Interviewer: The target is a zinc-binding CMP/dCMP deaminase from unclassified Armatimonadota: MKPSWDTYFIRMAHLAATRSTCLRRKVGAIIVKDQMVLSTGYNDTPRGVKNCGEGGCARCASDTPSGTSHDTCLCIHAEMNCVIQAAYHGVSVAGGTIYCTYLPCLNCAKTLLNVGIKRIVFEGHYPDPLSLELLTNANVELVRYAGEEVPT

The starting antibody Fv, numbered sequentially along each chain, is: VH: EVQLVESGGGLVQPGGSLRLSCVASGFTISDYEMNWVRQAPGKGLEWLSYIIGGGGSTYYADSVKGRFTISRDNAKNSMYLQMNSLRAEDTAVYYCVRYAIYVTSTSVDFYGVSWGQGTLVTVSS VL: DIVMTQSPLSLPVTPGEPASISCRSSQSIQFGKFSFLDWYLQKPGQSPQLLIYLNSYRASGVPDRFSGSGSGTDFTLKISRVEAEDVGVYYCMQDLIPYTFGQGTRLEIK

Here is the predicted structure of the unmutated complex.
Amino acid sequence: MKPSWDTYFIRMAHLAATRSTCLRRKVGAIIVKDQMVLSTGYNDTPRGVKNCGEGGCARCASDTPSGTSHDTCLCIHAEMNCVIQAAYHGVSVAGGTIYCTYLPCLNCAKTLLNVGIKRIVFEGHYPDPLSLELLTNANVELVRYAGEEVPT
Amino acid sequence: EVQLVESGGGLVQPGGSLRLSCVASGFTISDYEMNWVRQAPGKGLEWLSYIIGGGGSTYYADSVKGRFTISRDNAKNSMYLQMNSLRAEDTAVYYCVRYAIYVTSTSVDFYGVSWGQGTLVTVSS
Amino acid sequence: DIVMTQSPLSLPVTPGEPASISCRSSQSIQFGKFSFLDWYLQKPGQSPQLLIYLNSYRASGVPDRFSGSGSGTDFTLKISRVEAEDVGVYYCMQDLIPYTFGQGTRLEIK
Repeated sequence: MKPSWDTYFIRMAHLAATRSTCLRRKVGAIIVKDQMVLSTGYNDTPRGVKNCGEGGCARCASDTPSGTSHDTCLCIHAEMNCVIQAAYHGVSVAGGTIYCTYLPCLNCAKTLLNVGIKRIVFEGHYPDPLSLELLTNANVELVRYAGEEVPT
Repeated sequence: EVQLVESGGGLVQPGGSLRLSCVASGFTISDYEMNWVRQAPGKGLEWLSYIIGGGGSTYYADSVKGRFTISRDNAKNSMYLQMNSLRAEDTAVYYCVRYAIYVTSTSVDFYGVSWGQGTLVTVSS
Repeated sequence: DIVMTQSPLSLPVTPGEPASISCRSSQSIQFGKFSFLDWYLQKPGQSPQLLIYLNSYRASGVPDRFSGSGSGTDFTLKISRVEAEDVGVYYCMQDLIPYTFGQGTRLEIK
């Protein structure tokens, strides 16, 4: 049985997440248009910086209480890296669908709207109500995915 | 048929450990968000943890973070809850719950929730 | 965390009469045009069963005497005519930001 397109691509986003070395959370994303993958991304430190598994981000490696280390995180989110990779290779993502293993954070959501993403598919729950509020009121289709319907 | 069967509950002393199992049938467990929910005797429901489909990322309620670990064995079509450093307040019936959701900002394609029968954990001297 | 507050906590009802249960969230649980609010019934000795999802949709097999309404942060479950089989504890739940249940409302036949 072939999976639905959304199931197929969300699984690919999870595969992209396996490249992440983030010590707190591994996140993956892909951008698709006309069933063609335009870009992939996972959360990672910037180009030329040691990754989280090598100690490149002190916040990700620390036991510091959550919410106390505001701009000390060096990791770029998967959704942002997905857009950045497309830009780096000169590929437009306008009109595309992004598949995320988590709801994009507020900053990523702003970016996705302005690069012309029309549809956002995410799995799981989201920790930031501001991102959801922004996306709910924007001209984008938001899809919460938690598996396929199985006939009983 | 979709079925969820919990097991592994029992009597354990404070500070002890216990591993709960949830065996799924009628669906592939790795395709769905799976959850643990508990209910202390005579009390309300408390969500504890979930594991999302695909890659299996996990989340925990603050009350159990650091002590409980959710995991999944796709070959056995099973989910587990490893409970360490148990306390009297962890005494409860523990439920395995599956969510099957596809909701867009404008429409509902499907929304299904399946619960197991529960397994009792008693933490007592 | 989103706190879900139910009232009343105990609801004695005469069979055939209506019942109403209130649920309030500490912040918005809106997703597009939907509110991510579920209602569950836990009958004595049983696992919880889904009654209403997304505030107003009845789960499969749930009689049409059950209805959900409300918006924003204020939600209501109504039973138009209570039957003996409706006895149990009713929970509201949000499933937008890690699940949070209300305290429960025990519906009893008086």

Designer: All structures and effects of substitutions are inferred from predictions, not measured.

Interviewer: Is this binder improved by threonine in place of both VH Ile52 and VH Ser105?

Designer: It appears not; predicted binding worsens sharply, so the starting design remains the parent sequence. Ile52 lies against target His14 and Glu123, and Ser105 hydrogen-bonds to target Leu142's backbone. The new design cannot be placed reliably, leaving the cause unclear.

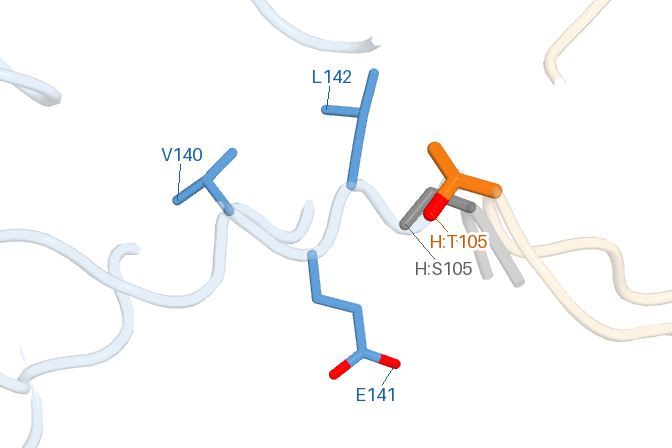
Threonine in place of VH Ser105 near target Leu142, with the old side chain gray, the new orange and target residues blue. The close-ups each come from a single predicted structure, whose polar contacts are dashed; only those that persist from model to model count as bonds in the text.

Interviewer: Do leucine in place of VH Tyr50 and lysine in place of VH Tyr102 sacrifice binding strength?

Designer: No, predicted strength improves, and both carry forward. Leucine gives up contact with target His125. Lysine trades hydrogen bonds with target Asp6 and Arg119 for a salt bridge to Asp6. That attraction may outweigh repulsion from Arg119, though neither substitution is tested alone.

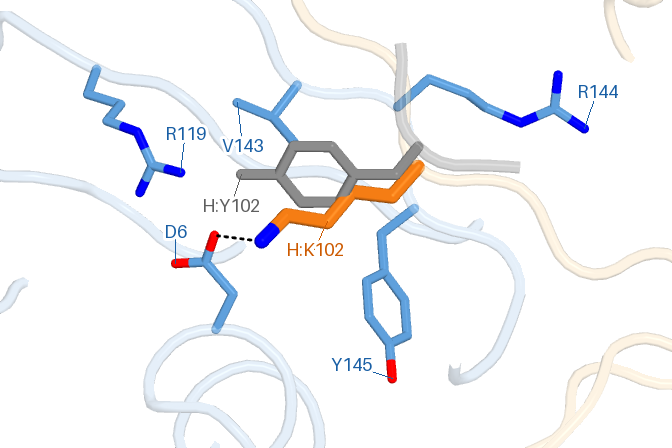
Lysine in place of VH Tyr102 near target Asp6 and Arg119.

Interviewer: Is binding preserved, improved, or reduced with proline in place of VH Gly54 and valine in place of VH Ile101?

Designer: Reduced, in the prediction, so neither stays. Valine keeps the backbone bond to target Ala146, and proline adds contact with target Arg11 and His14. Those contacts don't explain the decline; perhaps the loop needs glycine's flexibility.

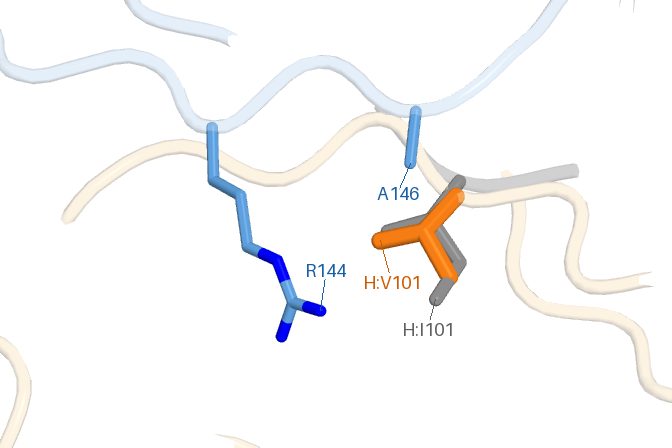
Valine in place of VH Ile101 near target Arg144 and Ala146.

Interviewer: Is the binder improved by asparagine in place of VH Tyr32 and phenylalanine in place of VL Ile97?

Designer: It appears not; modelled binding is far weaker, and both are dropped. Phenylalanine reaches target Pro129, but asparagine only grazes target Gly147 and Glu148, where the tyrosine ring rested. Backbone bonds to target Glu148 and Leu142 also disappear, suggesting wider disruption.

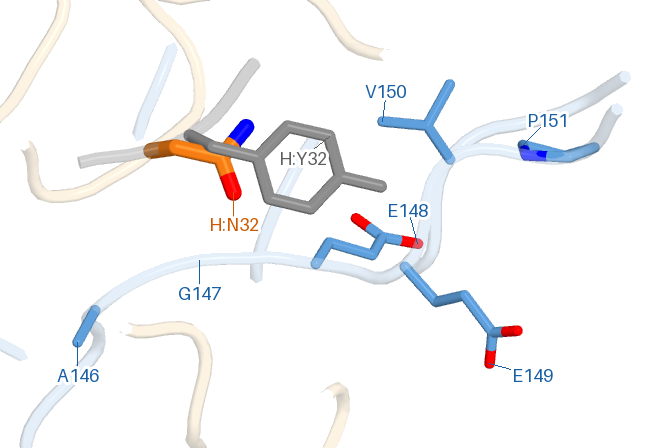
Asparagine in place of VH Tyr32 near target Gly147 and Glu148.

Interviewer: Do serine in place of VH Gly55 and leucine in place of VH Phe110 sacrifice strength?

Designer: Yes, predicted strength falls, and the parent sequence stands. Serine gains a hydrogen bond to target Glu123, but leucine meets only target Glu149, whereas phenylalanine spanned Gly147 through Glu149. VH Ile101 also loses its backbone bond to target Ala146, which may contribute.

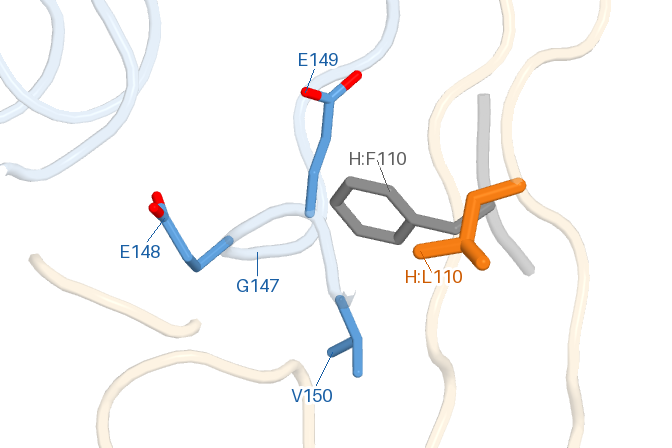
Leucine in place of VH Phe110 near target Gly147 through Glu149.

Interviewer: How does binding fare with histidine in place of VH Thr104 and isoleucine in place of VL Phe31?

Designer: It is predicted to weaken, so neither is kept. Histidine adds a hydrogen bond to target Glu141, while isoleucine loses phenylalanine's contacts with target Phe122 and Arg144. The smaller side chain may underfill this largely hydrophobic patch.

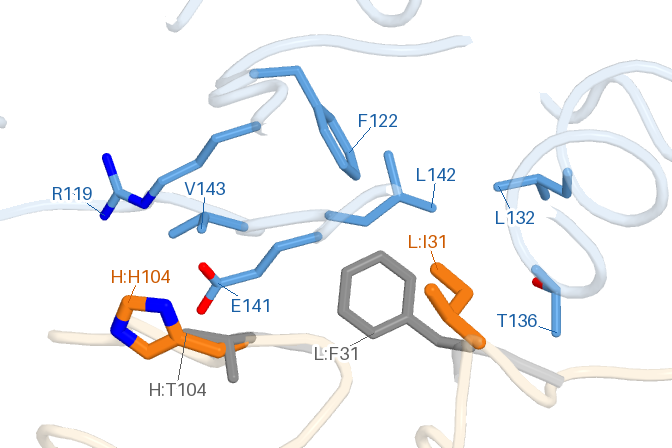
Isoleucine in place of VL Phe31 and histidine in place of VH Thr104 near target Phe122 and Glu141.

Interviewer: Is the binder improved by asparagine in place of VH Ser105 and serine in place of VH Phe110?

Designer: It appears so in the prediction, making this the parent sequence. Asparagine keeps the bonds to target Leu142 and also reaches target Thr136 and the Val140 backbone. Serine surrenders the ring's packing, but VH Arg98 gains a salt bridge to target Glu149. Either substitution could be responsible.

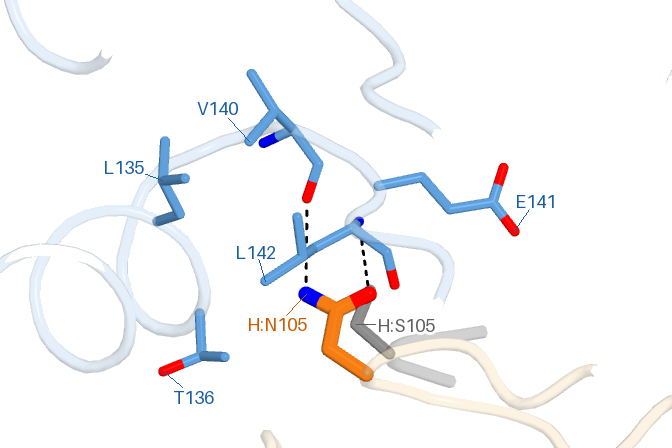
Asparagine in place of VH Ser105 near target Thr136, Val140 and Leu142.

Interviewer: Do tyrosine in place of VH Ile101 and valine in place of VH Thr104 cost binding strength?

Designer: Yes, computed strength drops, and both are discarded. Tyrosine spreads over target Arg144 through Ala146, and valine keeps threonine's contacts. Packing against target Tyr126 and Thr136 is lost elsewhere, so accommodating the ring may shift the interface.

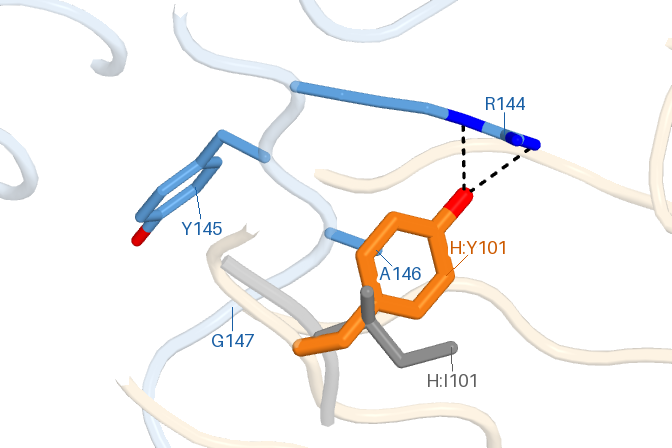
Tyrosine in place of VH Ile101 near target Arg144 through Ala146.

Interviewer: Is binding preserved, improved, or reduced with tryptophan in place of both VH Tyr59 and VH Tyr99?

Designer: Reduced, as modelled; the parent sequence stays. Trp59 loses tyrosine's hydrogen bonds to target Arg25 and the His125 backbone, plus contact with target Tyr126, so the hydroxyl may matter. VH position 99 remains peripheral.

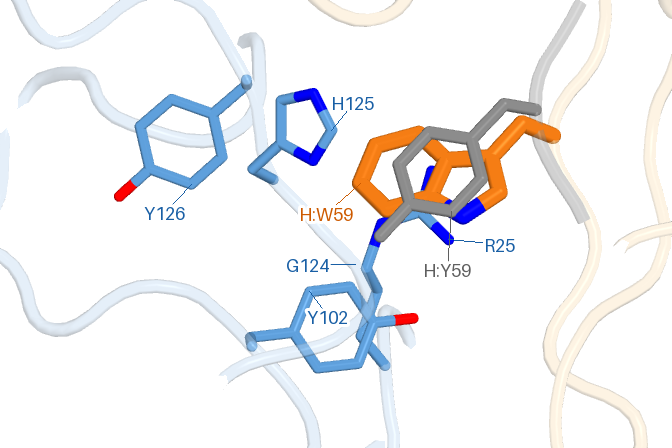
Tryptophan in place of VH Tyr59 near target Arg25, His125 and Tyr126.

Interviewer: Is the binder improved by valine in place of VH Ala100 and serine in place of VH Thr104?

Designer: It appears so; predicted binding strengthens, and both join the parent sequence. Valine touches target Glu148 as well as Glu149, while serine keeps threonine's packing and adds a hydrogen bond to target Glu141. Both plausibly refine the fit.

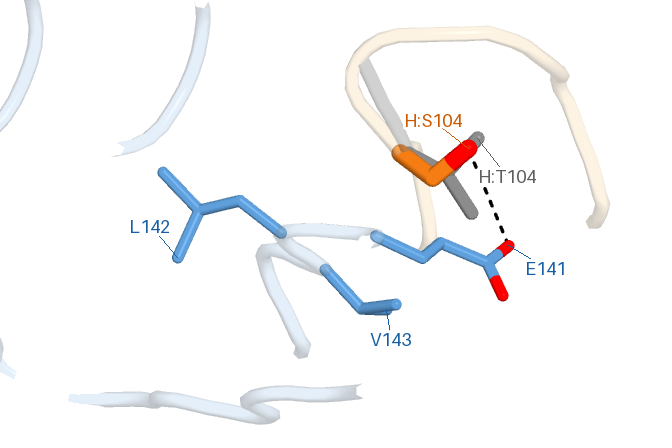
Serine in place of VH Thr104 near target Glu141 and Val143.

Interviewer: Do tyrosine in place of VH Ile52 and asparagine in place of VH Val103 sacrifice strength?

Designer: Yes, expected strength declines, so neither stays. Asparagine retains the backbone bond to target Arg144. Tyrosine trades target Glu123 for Gly124 and His125, while VH Tyr59 loses its hold on target Tyr102, His125 and Tyr126. The two VH rings may compete for space.

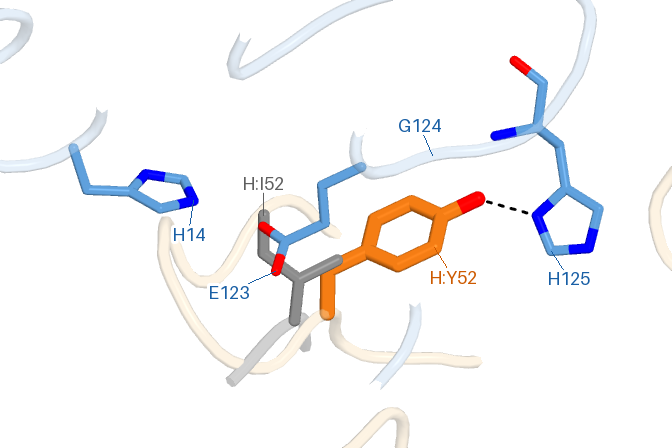
Tyrosine in place of VH Ile52 near target Glu123 through His125.

Interviewer: What happens to binding with arginine in place of VH Ser110 and tryptophan in place of VL Phe31?

Designer: Predicted binding is reduced, and both are dropped. Arginine lies against target Glu148 and Glu149 without forming a salt bridge, and VH Val100 and Lys102 lose packing on that Glu148. Tryptophan gains target Arg144 but loses Leu132. Either may be too bulky.

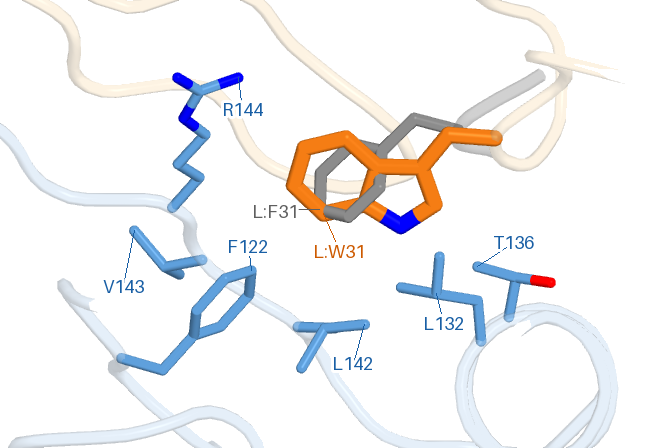
Tryptophan in place of VL Phe31 near target Leu132 and Arg144.

Interviewer: Is the binder improved by threonine in place of VH Asp31 and tyrosine in place of VH Ser107?

Designer: It appears not; predicted binding hardly changes, and the parent sequence stands. The salt bridge to target Arg11 goes, while tyrosine rests on target Glu141 and takes over hydrogen bonding from VH Ser104. Gains and losses may cancel.

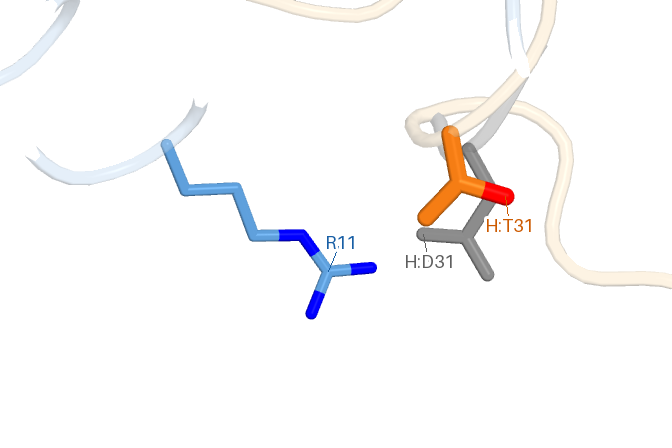
Threonine in place of VH Asp31 near target Arg11.

Interviewer: Do alanine in place of VH Val100 and glycine in place of VL Leu96 sacrifice strength?

Designer: Yes, modelled strength falls, so neither is kept. Alanine no longer reaches target Glu148, consistent with valine helping. Leu96 only skims the target, but glycine could loosen its loop, so the cause remains uncertain.

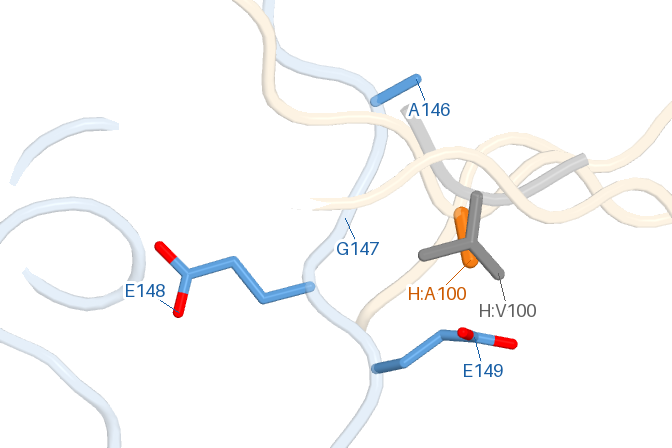
Alanine in place of VH Val100 near target Glu148 and Glu149.

Interviewer: Which design is best overall?

Designer: The one carrying VH Leu50, Val100, Lys102, Ser104, Asn105 and Ser110, predicted with a confident interface to bind far better than the start: VH: EVQLVESGGGLVQPGGSLRLSCVASGFTISDYEMNWVRQAPGKGLEWLSLIIGGGGSTYYADSVKGRFTISRDNAKNSMYLQMNSLRAEDTAVYYCVRYVIKVSNTSVDSYGVSWGQGTLVTVSS VL: DIVMTQSPLSLPVTPGEPASISCRSSQSIQFGKFSFLDWYLQKPGQSPQLLIYLNSYRASGVPDRFSGSGSGTDFTLKISRVEAEDVGVYYCMQDLIPYTFGQGTRLEIK

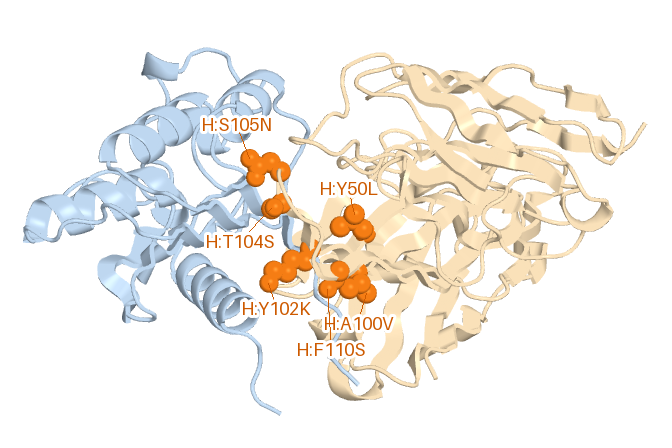
The final complex, with the target pale blue, the binder pale orange and substituted side chains as orange spheres.

Interviewer: What does this target want from a binder?

Designer: The predictions favor a VH CDR3 whose backbone, at positions 101, 103 and 105, pairs with target Ala146, Arg144 and Leu142. Along that loop, they favor valine at 100 beside target Glu148, lysine at 102 for target Asp6 and Glu148, serine at 104 for target Glu141, and asparagine at 105 for exposed target backbone.

Around it, they favor keeping VL Phe31 on target Phe122, Leu132 and Leu142, along with VH Ile52 and the tyrosines at VH 32 and 59. Larger rings at VH 52, 59 or 101, or VL 31, look best avoided, even when they add contacts. Because the substitutions come in pairs, each individual preference remains an inference.